The target is a cupin domain-containing protein from Betaproteobacteria.

Target sequence: MKPLIAAAAMALSVLEPAGAAEPDLQITRAGTRAVNVAPAQTFTGNVTVEMLYTPVGTERASAGTVRFSPGARTAWHSHPLGQTLIVTAGIGRIQRWGGPVEEIRVGDVVHIPPNTKHWHGAAPDSAMTHIAITEALNGTTAEWMERVTDAQYGATPARSSLRPSPDASRSPPPNEMTAC

Starting nanobody, numbered sequentially along the chain: QVQLQESGGGTVQPGGSLKLSCSAAPESTFSIYIMGWFRQAPGQEREFVAGIWNYGSGGYYADSVKGRFTISRDNAMNAVYLQMNSVKAEDTAVYYCAASVSPWSVRKPEFYDYWGQGTQVTVSS

Structure prediction before any mutation:
Amino acid sequence: MKPLIAAAAMALSVLEPAGAAEPDLQITRAGTRAVNVAPAQTFTGNVTVEMLYTPVGTERASAGTVRFSPGARTAWHSHPLGQTLIVTAGIGRIQRWGGPVEEIRVGDVVHIPPNTKHWHGAAPDSAMTHIAITEALNGTTAEWMERVTDAQYGATPARSSLRPSPDASRSPPPNEMTAC
Amino acid sequence: QVQLQESGGGTVQPGGSLKLSCSAAPESTFSIYIMGWFRQAPGQEREFVAGIWNYGSGGYYADSVKGRFTISRDNAMNAVYLQMNSVKAEDTAVYYCAASVSPWSVRKPEFYDYWGQGTQVTVSS
């Protein structure tokens, strides 16, 4: 003889009202995000990219941590809405087309204006890590161009300080000069 | 290695609707940041149709499909969908699902790392 279990009719375990959920914080913990190897088409040397966030909903911003081994660098490229770099470790190099190679160090913040052809990477004898903050224009964050040659990469860096100058020359340096 | 499988292609009348689906086999060592749809009609180059970021609620569209097609994504399923409404004869093509592990562009095919085999959509006029 099987007894009937009358208590099995308890279907009231969920009292949540049928309403719109409040937006919640999204925390992605350190060490849990994927680290992708950067493609050889757009990078020279060993580089990894860890996206910190990508655009949500109607947002346009994304950010990633990029780690360059010594001597590694991007190809020449531009960003339709610009980019901000924050150097968090090591010593890097950056150059706009027609400008000098500049050295960048921990704590430096680089603003790259929209549609400015440039490259960046690690110094020859130091790794470099930076955060990049980029906005997408109509779904595109970057326009990739040619590789940076060893001669371009190796040009002697100018001073690392970036200060406005009332009459600073913007004449391009010779790109065929080899730095030693 | 990411493998993409499209489904939902077929024949549809002008003005009708069709929904394409694409699922990606999970890749444990990489994140897929962008998924998209491209199409190729006979004798034509492959063209962008729609693309979406992994957490985007809206998509990016070719001008020729804006207002008629809607892209959506289910990150739990690693899937992307294309709702095709008000279809036209010019929408006849093989539709390809694609995925990117790089954050460069939803629109440019050269930045998509993985491609499905395609599914045929035919709009009979």
């Amino acid at each position: 003889m099987k007894p009937l279990i009358a208590a099995a009719a308890m279907a009231l375990s969920v009292l949540e009202p049928a309403g719109a959920a409040e937006p919640d914080l999204q925390i992605t913990r350190a060490g849990t995000r994927a680290v992708n190897v950067a493609p050889a088409q757009t990078f020279t040397g060993n580089v990894t990219v860890e996206m910190l966030y990508t655009p949500v909903g109607t947002e346009r911003a994304s950010a990633g941590t990029v780690r360059f081994s010594p001597g590694a660098r991007t190809a020449w490229h531009s960003h339709p809405l610009g980019q901000t770099l924050i150097v968090t470790a090591g010593i890097g190099r950056i150059q706009r087309w027609g400008g000098p190679v500049e050295e960048i160090r921990v704590g430096d913040v680089v603003h790259i204006p929209p549609n400015t052809k440039h490259w960046h990477g690690a110094a020859p004898d130091s790794a470099m890590t930076h955060i990049a903050i980029t906005e997408a224009l109509n779904g595109t964050t970057a326009e990739w161009m040619e590789r940076v040659t060893d001669a371009q990469y190796g040009a002697t860096p100018a001073r690392s300080s970036l200060r406005p100058s009332p009459d600073a020359s913007r004449s391009p340096p010779p790109n065929e000069m080899t730095a030693c | 290695q990411v493998q993409l499988q499209e489904s939902g292609g077929g024949t549809v009348q002008p003005g009708g609707s069709l929904k394409l689906s694409c699922s990606a086999a999970p890749e444990s060592t990489f994140s897929i940041y962008i998924m998209g749809w491209f199409r190729q009609a006979p004798g034509q180059e492959r063209e962008f149709v729609a693309g979406i970021w992994n957490y985007g609620s809206g998509g990016y569209y070719a001008d020729s499909v804006k207002g008629r097609f809607t892209i959506s994504r289910d990150n739990a399923m690693n899937a992307v969908y294309l709702q095709m409404n008000s279809v036209k004869a010019e929408d006849t093509a093989v539709y390809y699902c694609a995925a990117s592990v790089s954050p460069w562009s939803v629109r440019k095919p050269e930045f998509y790392d993985y491609w499905g085999q395609g599914t045929q959509v035919t709009v009979s006029s």

All structures here are computed models, and the binding outcomes drawn from them are predictions, not measurements.

## Candidate 1: S31A

The binder's Ser31, in CDR1, hydrogen-bonds through its backbone to target Asn36. The S31A variant is predicted to bind better and becomes the working design. Alanine keeps that bond, so the hydroxyl appears dispensable, though the contacts do not explain the gain.

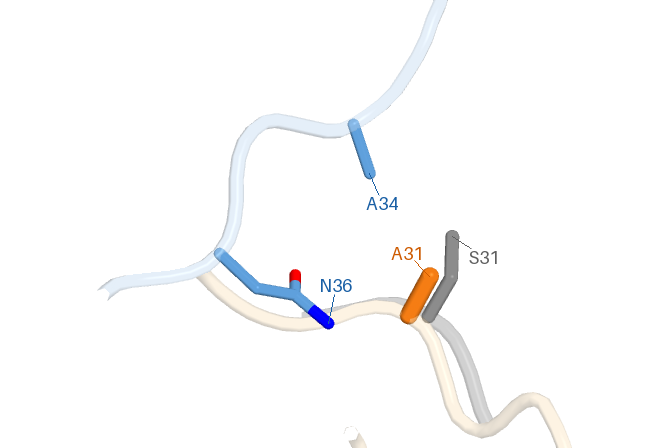
S31A, with the old side chain in gray, the new one in orange and target Ala34 and Asn36 in blue. Throughout, dashed lines are the polar contacts of just the one model drawn; the text goes by what most predictions agree on, which may be fewer bonds.

## Candidate 2: V106F

Val106, in CDR3, rests against target Gly139, and their backbones hydrogen-bond. V106F yields a far looser binder in the model and is dropped. Phenylalanine keeps these contacts, but binder Asn54 and Tyr55 lose their bonds to target Thr54 and Gly57. The ring may nudge the binder out of register.

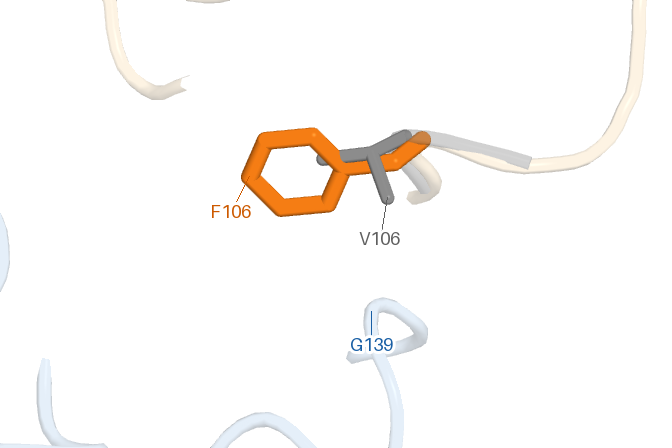
V106F beside target Gly139.

## Candidate 3: W53Y

Trp53, in CDR2, lies against target Thr54, Pro55 and Thr141. When W53Y is introduced, predicted binding declines sharply, so tryptophan stays. The variant cannot be placed reliably on the target. Plausibly, tyrosine's smaller ring fails to span the two target loops.

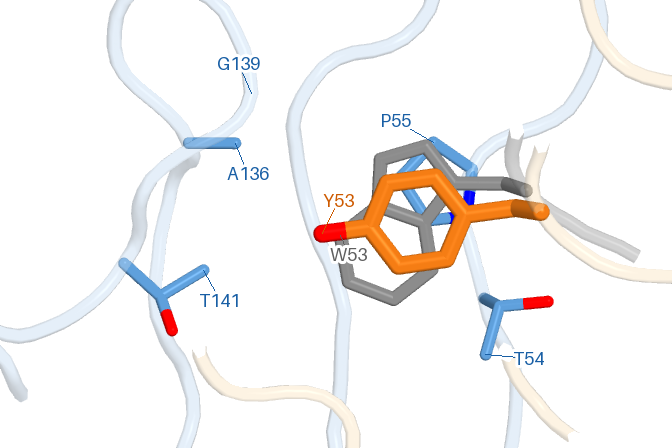
W53Y among target Thr54, Pro55, Ala136, Gly139 and Thr141.

## Candidate 4: S105D

Ser105, in CDR3, touches and hydrogen-bonds to target Thr140. With S105D, modeled binding drops steeply, and the swap is discarded. Aspartate keeps those contacts but brings negative charge near target Glu143. Repulsion may contribute, as may a poorer fit where a small, neutral residue sat.

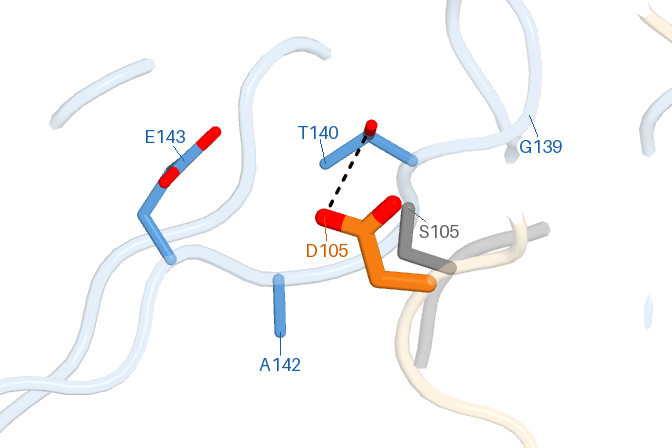
S105D near target Thr140 and Glu143.

## Candidate 5: V106H+R107K

Binder Val106 meets target Gly139, while Arg107 hydrogen-bonds to the backbone and side chain of target Asn138. The bottom line on V106H+R107K is much poorer predicted binding, and neither is kept. Histidine retains only the backbone bond, lysine touches Asn138 and Gly139 without bonding, and the binder shifts. Either swap could be responsible.

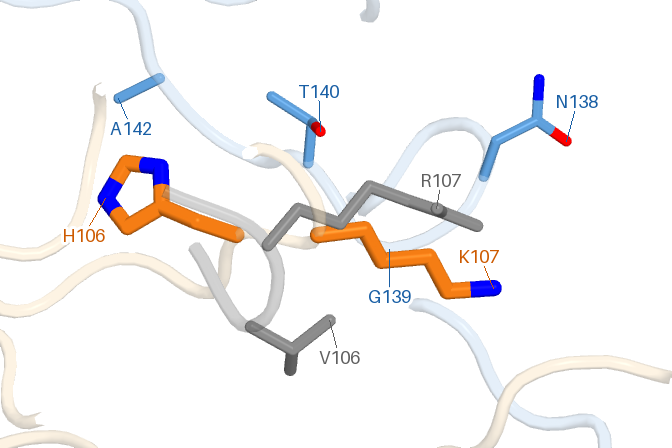
V106H+R107K beside target Asn138, Gly139, Thr140 and Ala142.

## Candidate 6: F111Y

Phe111, in CDR3, leans on target Trp144. F111Y leaves the predicted hold tighter and joins the working design. Tyrosine preserves the aromatic contact and adds a hydrogen bond to the Trp144 backbone. The likely benefit is a hydroxyl that finds a partner at no cost to packing.

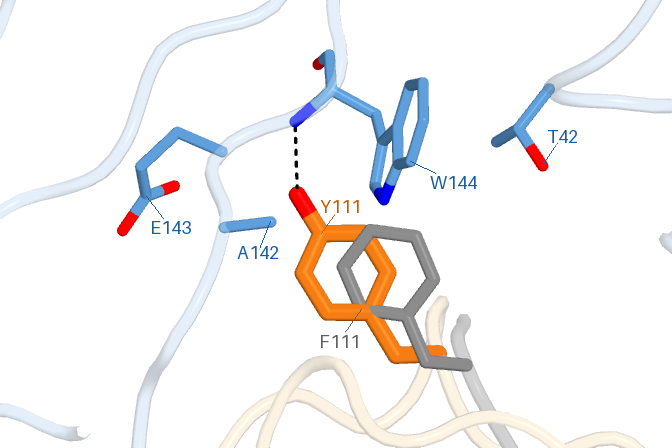
F111Y near target Glu143 and Trp144.

## Candidate 7: F30L

Phe30, in CDR1, sits against target Asn36. The F30L variant shows no predicted gain or loss and is not adopted. Leucine makes the same contact, suggesting that an aromatic ring is unnecessary here.

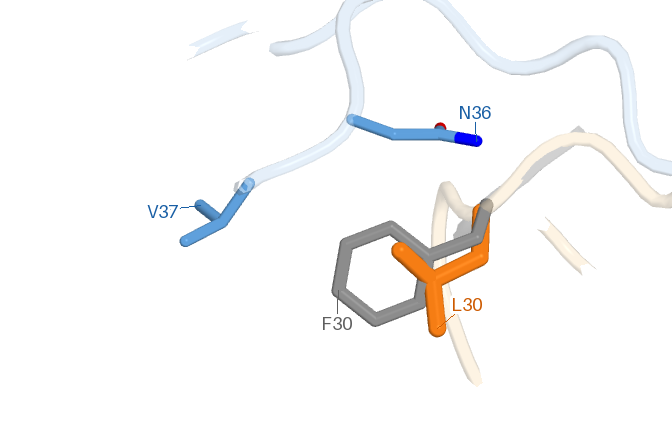
F30L beside target Asn36 and Val37.

## Candidate 8: S102F

Ser102, in CDR3, only grazes target Pro39. S102F yields a binder modeled as roughly equivalent to the working design, which stands. The ring reaches target Asn36, Ala38, Pro39 and Val49, but binder Ala31 loses its bond to Asn36. The added packing and the lost bond may cancel.

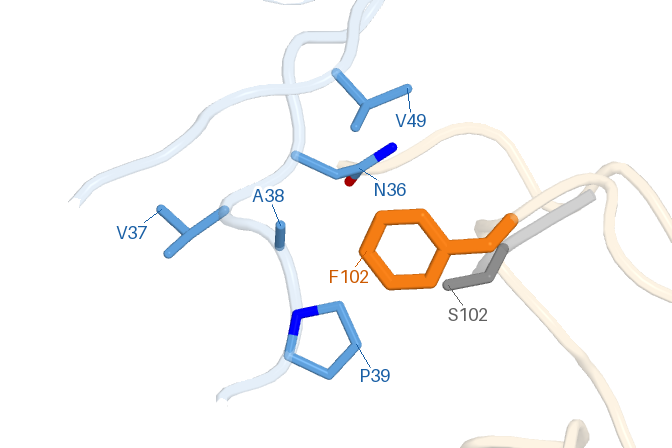
S102F among target Asn36, Ala38, Pro39 and Val49.

## Candidate 9: S57T

Ser57, in CDR2, brushes target Gly57 and Thr58. When S57T is introduced, predicted binding holds steady, and serine stays. Threonine merely skims Gly57, so its extra methyl group probably finds little to engage.

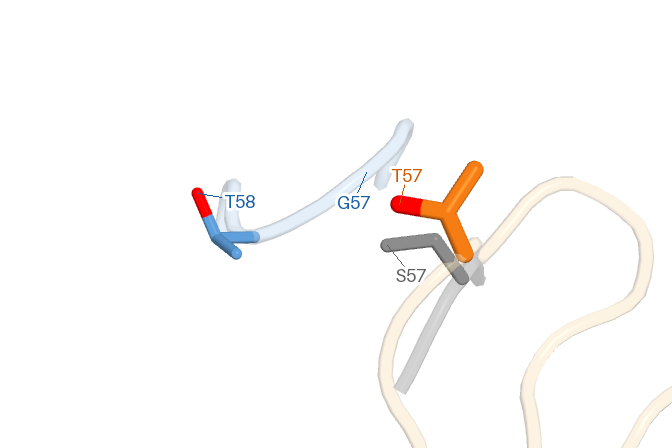
S57T near target Gly57 and Thr58.

## Candidate 10: F30Q+Y55T

Binder Phe30 contacts target Asn36, while Tyr55, in CDR2, touches target Val56 and shares a backbone hydrogen bond with Gly57. With F30Q+Y55T, modeled binding rises, and both enter the working design.

Gln30 keeps the Asn36 contact and bonds to the backbone of target Val37. Thr55 nestles against target Thr54, Pro55 and Val56 and bonds to the Pro55 backbone, while binder Ser57 now bonds to the Gly57 backbone. Polar side chains plausibly suit these exposed backbone groups, but this candidate alone cannot divide the credit.

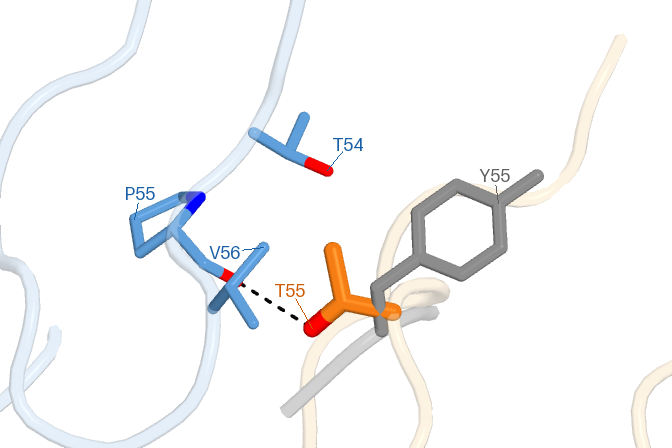
Y55T against target Thr54, Pro55 and Val56.

## Candidate 11: Q30Y

Binder Gln30 touches target Asn36 and bonds to the Val37 backbone. The verdict on Q30Y is that predicted binding is essentially unaffected, so glutamine remains. Tyrosine keeps only the Asn36 contact, while binder Tyr33 gains a bond to the backbone of target Met51. The Val37 bond seems replaceable.

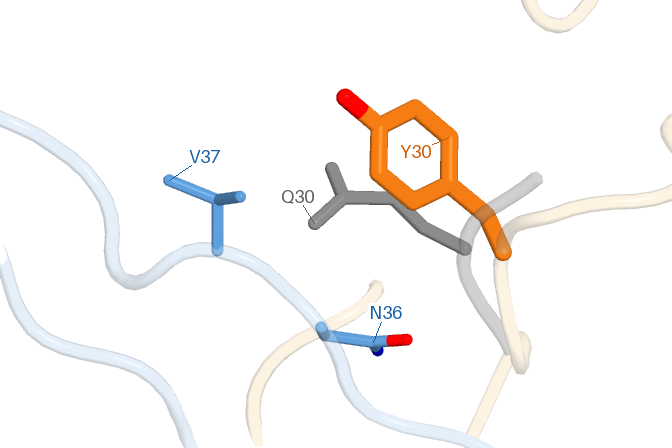
Q30Y beside target Asn36 and Val37.

## Candidate 12: S105R

Binder Ser105 bonds to target Thr140, close to Glu143. S105R leaves the predicted hold far looser and is rejected. Arginine keeps the Thr140 contacts and forms a salt bridge with Glu143, but binder Lys108 loses its own bridge to that residue, and Trp53 parts from target Thr54 and Thr141. Since both charges fare badly, this position probably needs a small, neutral side chain.

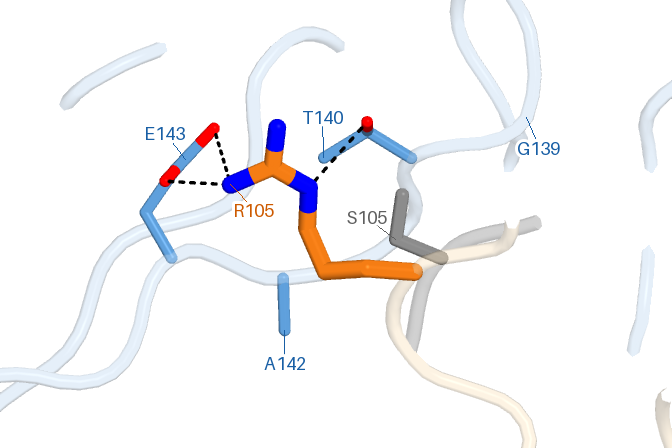
S105R near target Thr140 and Glu143.

## Candidate 13: Y33I

Tyr33, in CDR1, lies against target Met51. The Y33I variant brings neither gain nor loss in the model and is set aside. Isoleucine also meets the methionine, so a nonpolar surface appears sufficient.

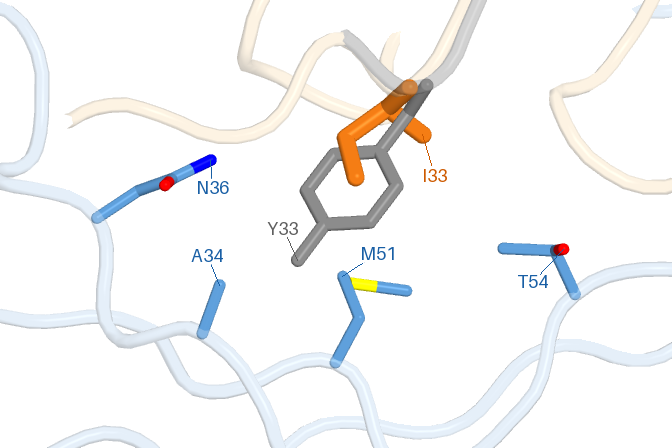
Y33I near target Met51 and Thr54.

## Candidate 14: G58A

Gly58, in CDR2, makes only glancing contact with target Gly57. G58A yields a binder predicted to match the working design, and glycine is retained. Alanine's contact is equally faint, as expected at the rim of an interface.

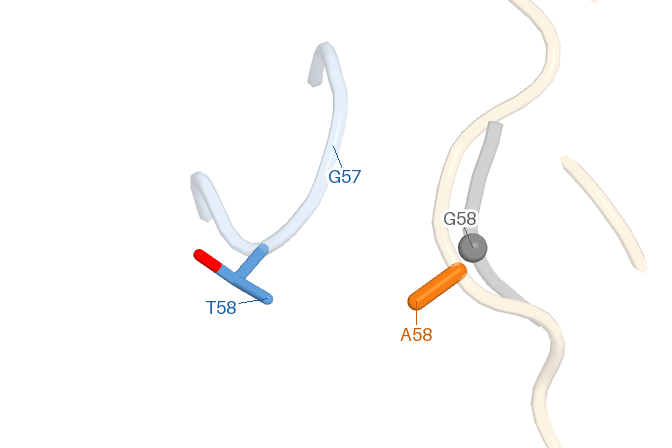
G58A near target Gly57 and Thr58.

## Candidate 15: P103Y+V106S

In CDR3, Pro103 touches target Met51 and bonds through its backbone to Thr141, while Val106 pairs with target Gly139. When P103Y+V106S is introduced, predicted binding falls sharply, and both swaps are dropped.

Tyrosine reaches target Val49 and Met51 but loses the Thr141 bond, and serine gives up the backbone pairing with Gly139. Backbone bonds to Thr141 also pass from binder Trp104 to Ser105. CDR3 seems to slip along the target loop, though neither swap can be singled out.

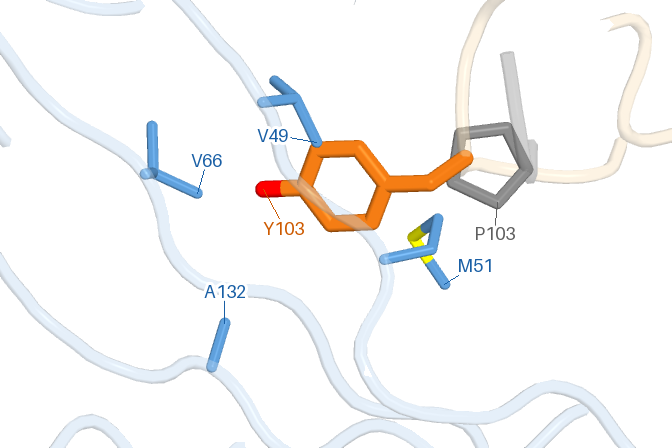
P103Y near target Val49 and Met51.

## Candidate 16: S57H+S105V

Binder Ser57 bonds to the backbone of target Gly57, and Ser105 to target Thr140. With S57H+S105V, modeled binding drops, so both serines stay. Each replacement loses its hydrogen bond and only brushes the target, and binder Pro103 loses its bond to Thr141. Valine's lack of a hydroxyl may matter, but histidine could share the blame.

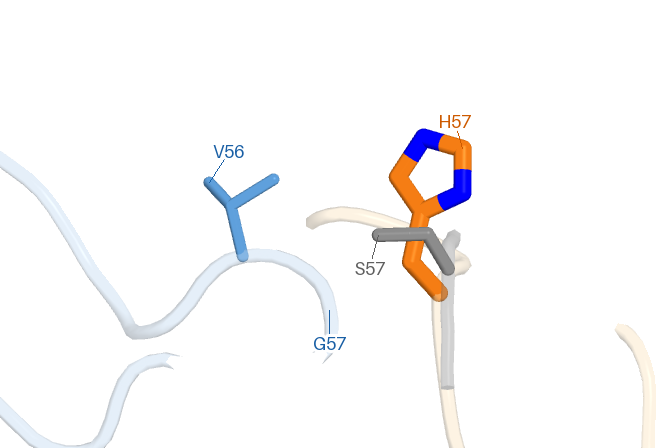
S57H near target Val56 and Gly57.

## Candidate 17: Q30F

Binder Gln30 contacts target Asn36 and bonds to the Val37 backbone. The bottom line on Q30F is little change in predicted binding, and glutamine stays. The restored phenylalanine touches both residues without that bond. Because this candidate retains Thr55, it suggests that Y55T supplied most of the gain in candidate 10.

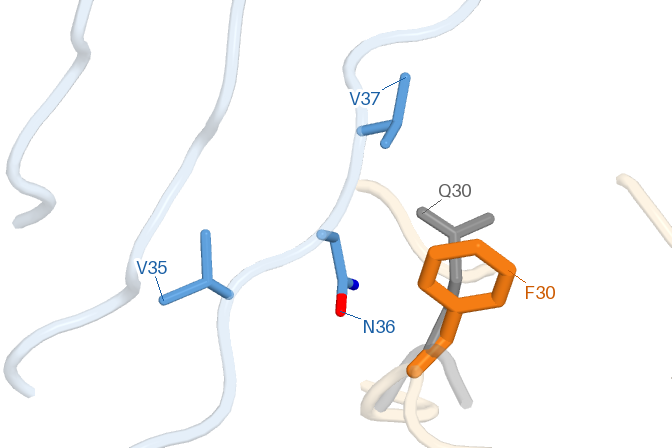
Q30F beside target Val35, Asn36 and Val37.

## Candidate 18: S105R+R107L

Binder Ser105 bonds to target Thr140, while Arg107 touches target Asn138 and bonds to its backbone. S105R+R107L leaves the predicted hold much looser, and the pair is discarded. The model finds no dependable placement, so new contacts cannot be read. Leucine's side chain cannot hydrogen-bond, but S105R alone is already very costly, leaving the effect of R107L unknown.

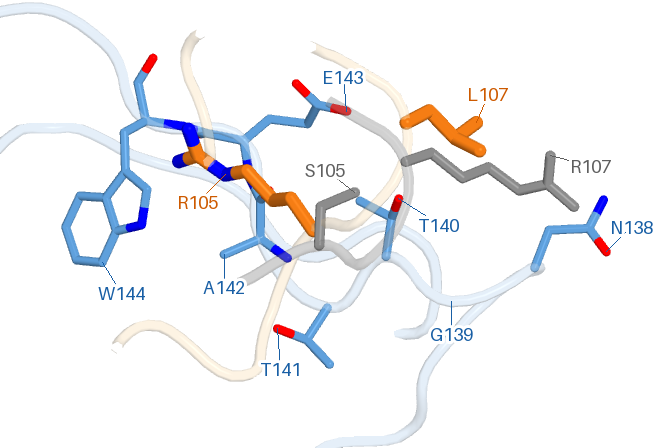
S105R+R107L laid onto the earlier design's pose, beside target Asn138 through Trp144.

## The final design

The best design is candidate 10, which carries F30Q+S31A+Y55T+F111Y. It is predicted to bind far better than the starting nanobody, with a confidently modeled interface.

Final sequence: QVQLQESGGGTVQPGGSLKLSCSAAPESTQAIYIMGWFRQAPGQEREFVAGIWNTGSGGYYADSVKGRFTISRDNAMNAVYLQMNSVKAEDTAVYYCAASVSPWSVRKPEYYDYWGQGTQVTVSS

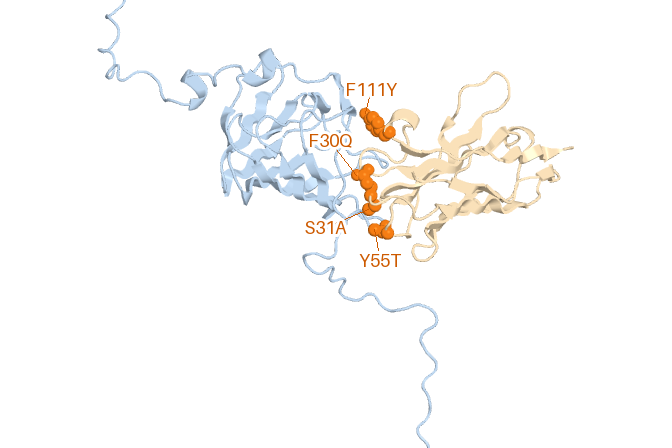
The whole final complex, with the target in pale blue, the binder in pale orange and the side chains that differ from the start as orange spheres.

## What this target wants

The predictions favor a CDR3 that follows target Asn138 through Trp144 closely. Binder Pro103, Trp104 and Val106 supply backbone bonds, and Trp104 also lies against target Phe43 and Trp144. Position 105 does best with a small, neutral serine, 106 with a compact valine and 111 with a tyrosine that reaches the target backbone. Arg107 and Lys108 engage target Asn138 and Glu143, though neither is tested alone.

In CDR2, the models favor the broad ring of Trp53 and a small, hydrogen-bonding threonine at 55. In CDR1, they prefer alanine to serine at 31. Positions 30, 33, 57, 58 and 102 tolerate the single swaps tried without clear benefit.

The predictions argue against either charge at 105, a bulky ring at 106 and a smaller ring at 53. They also give little reason to add a contact that displaces an existing one.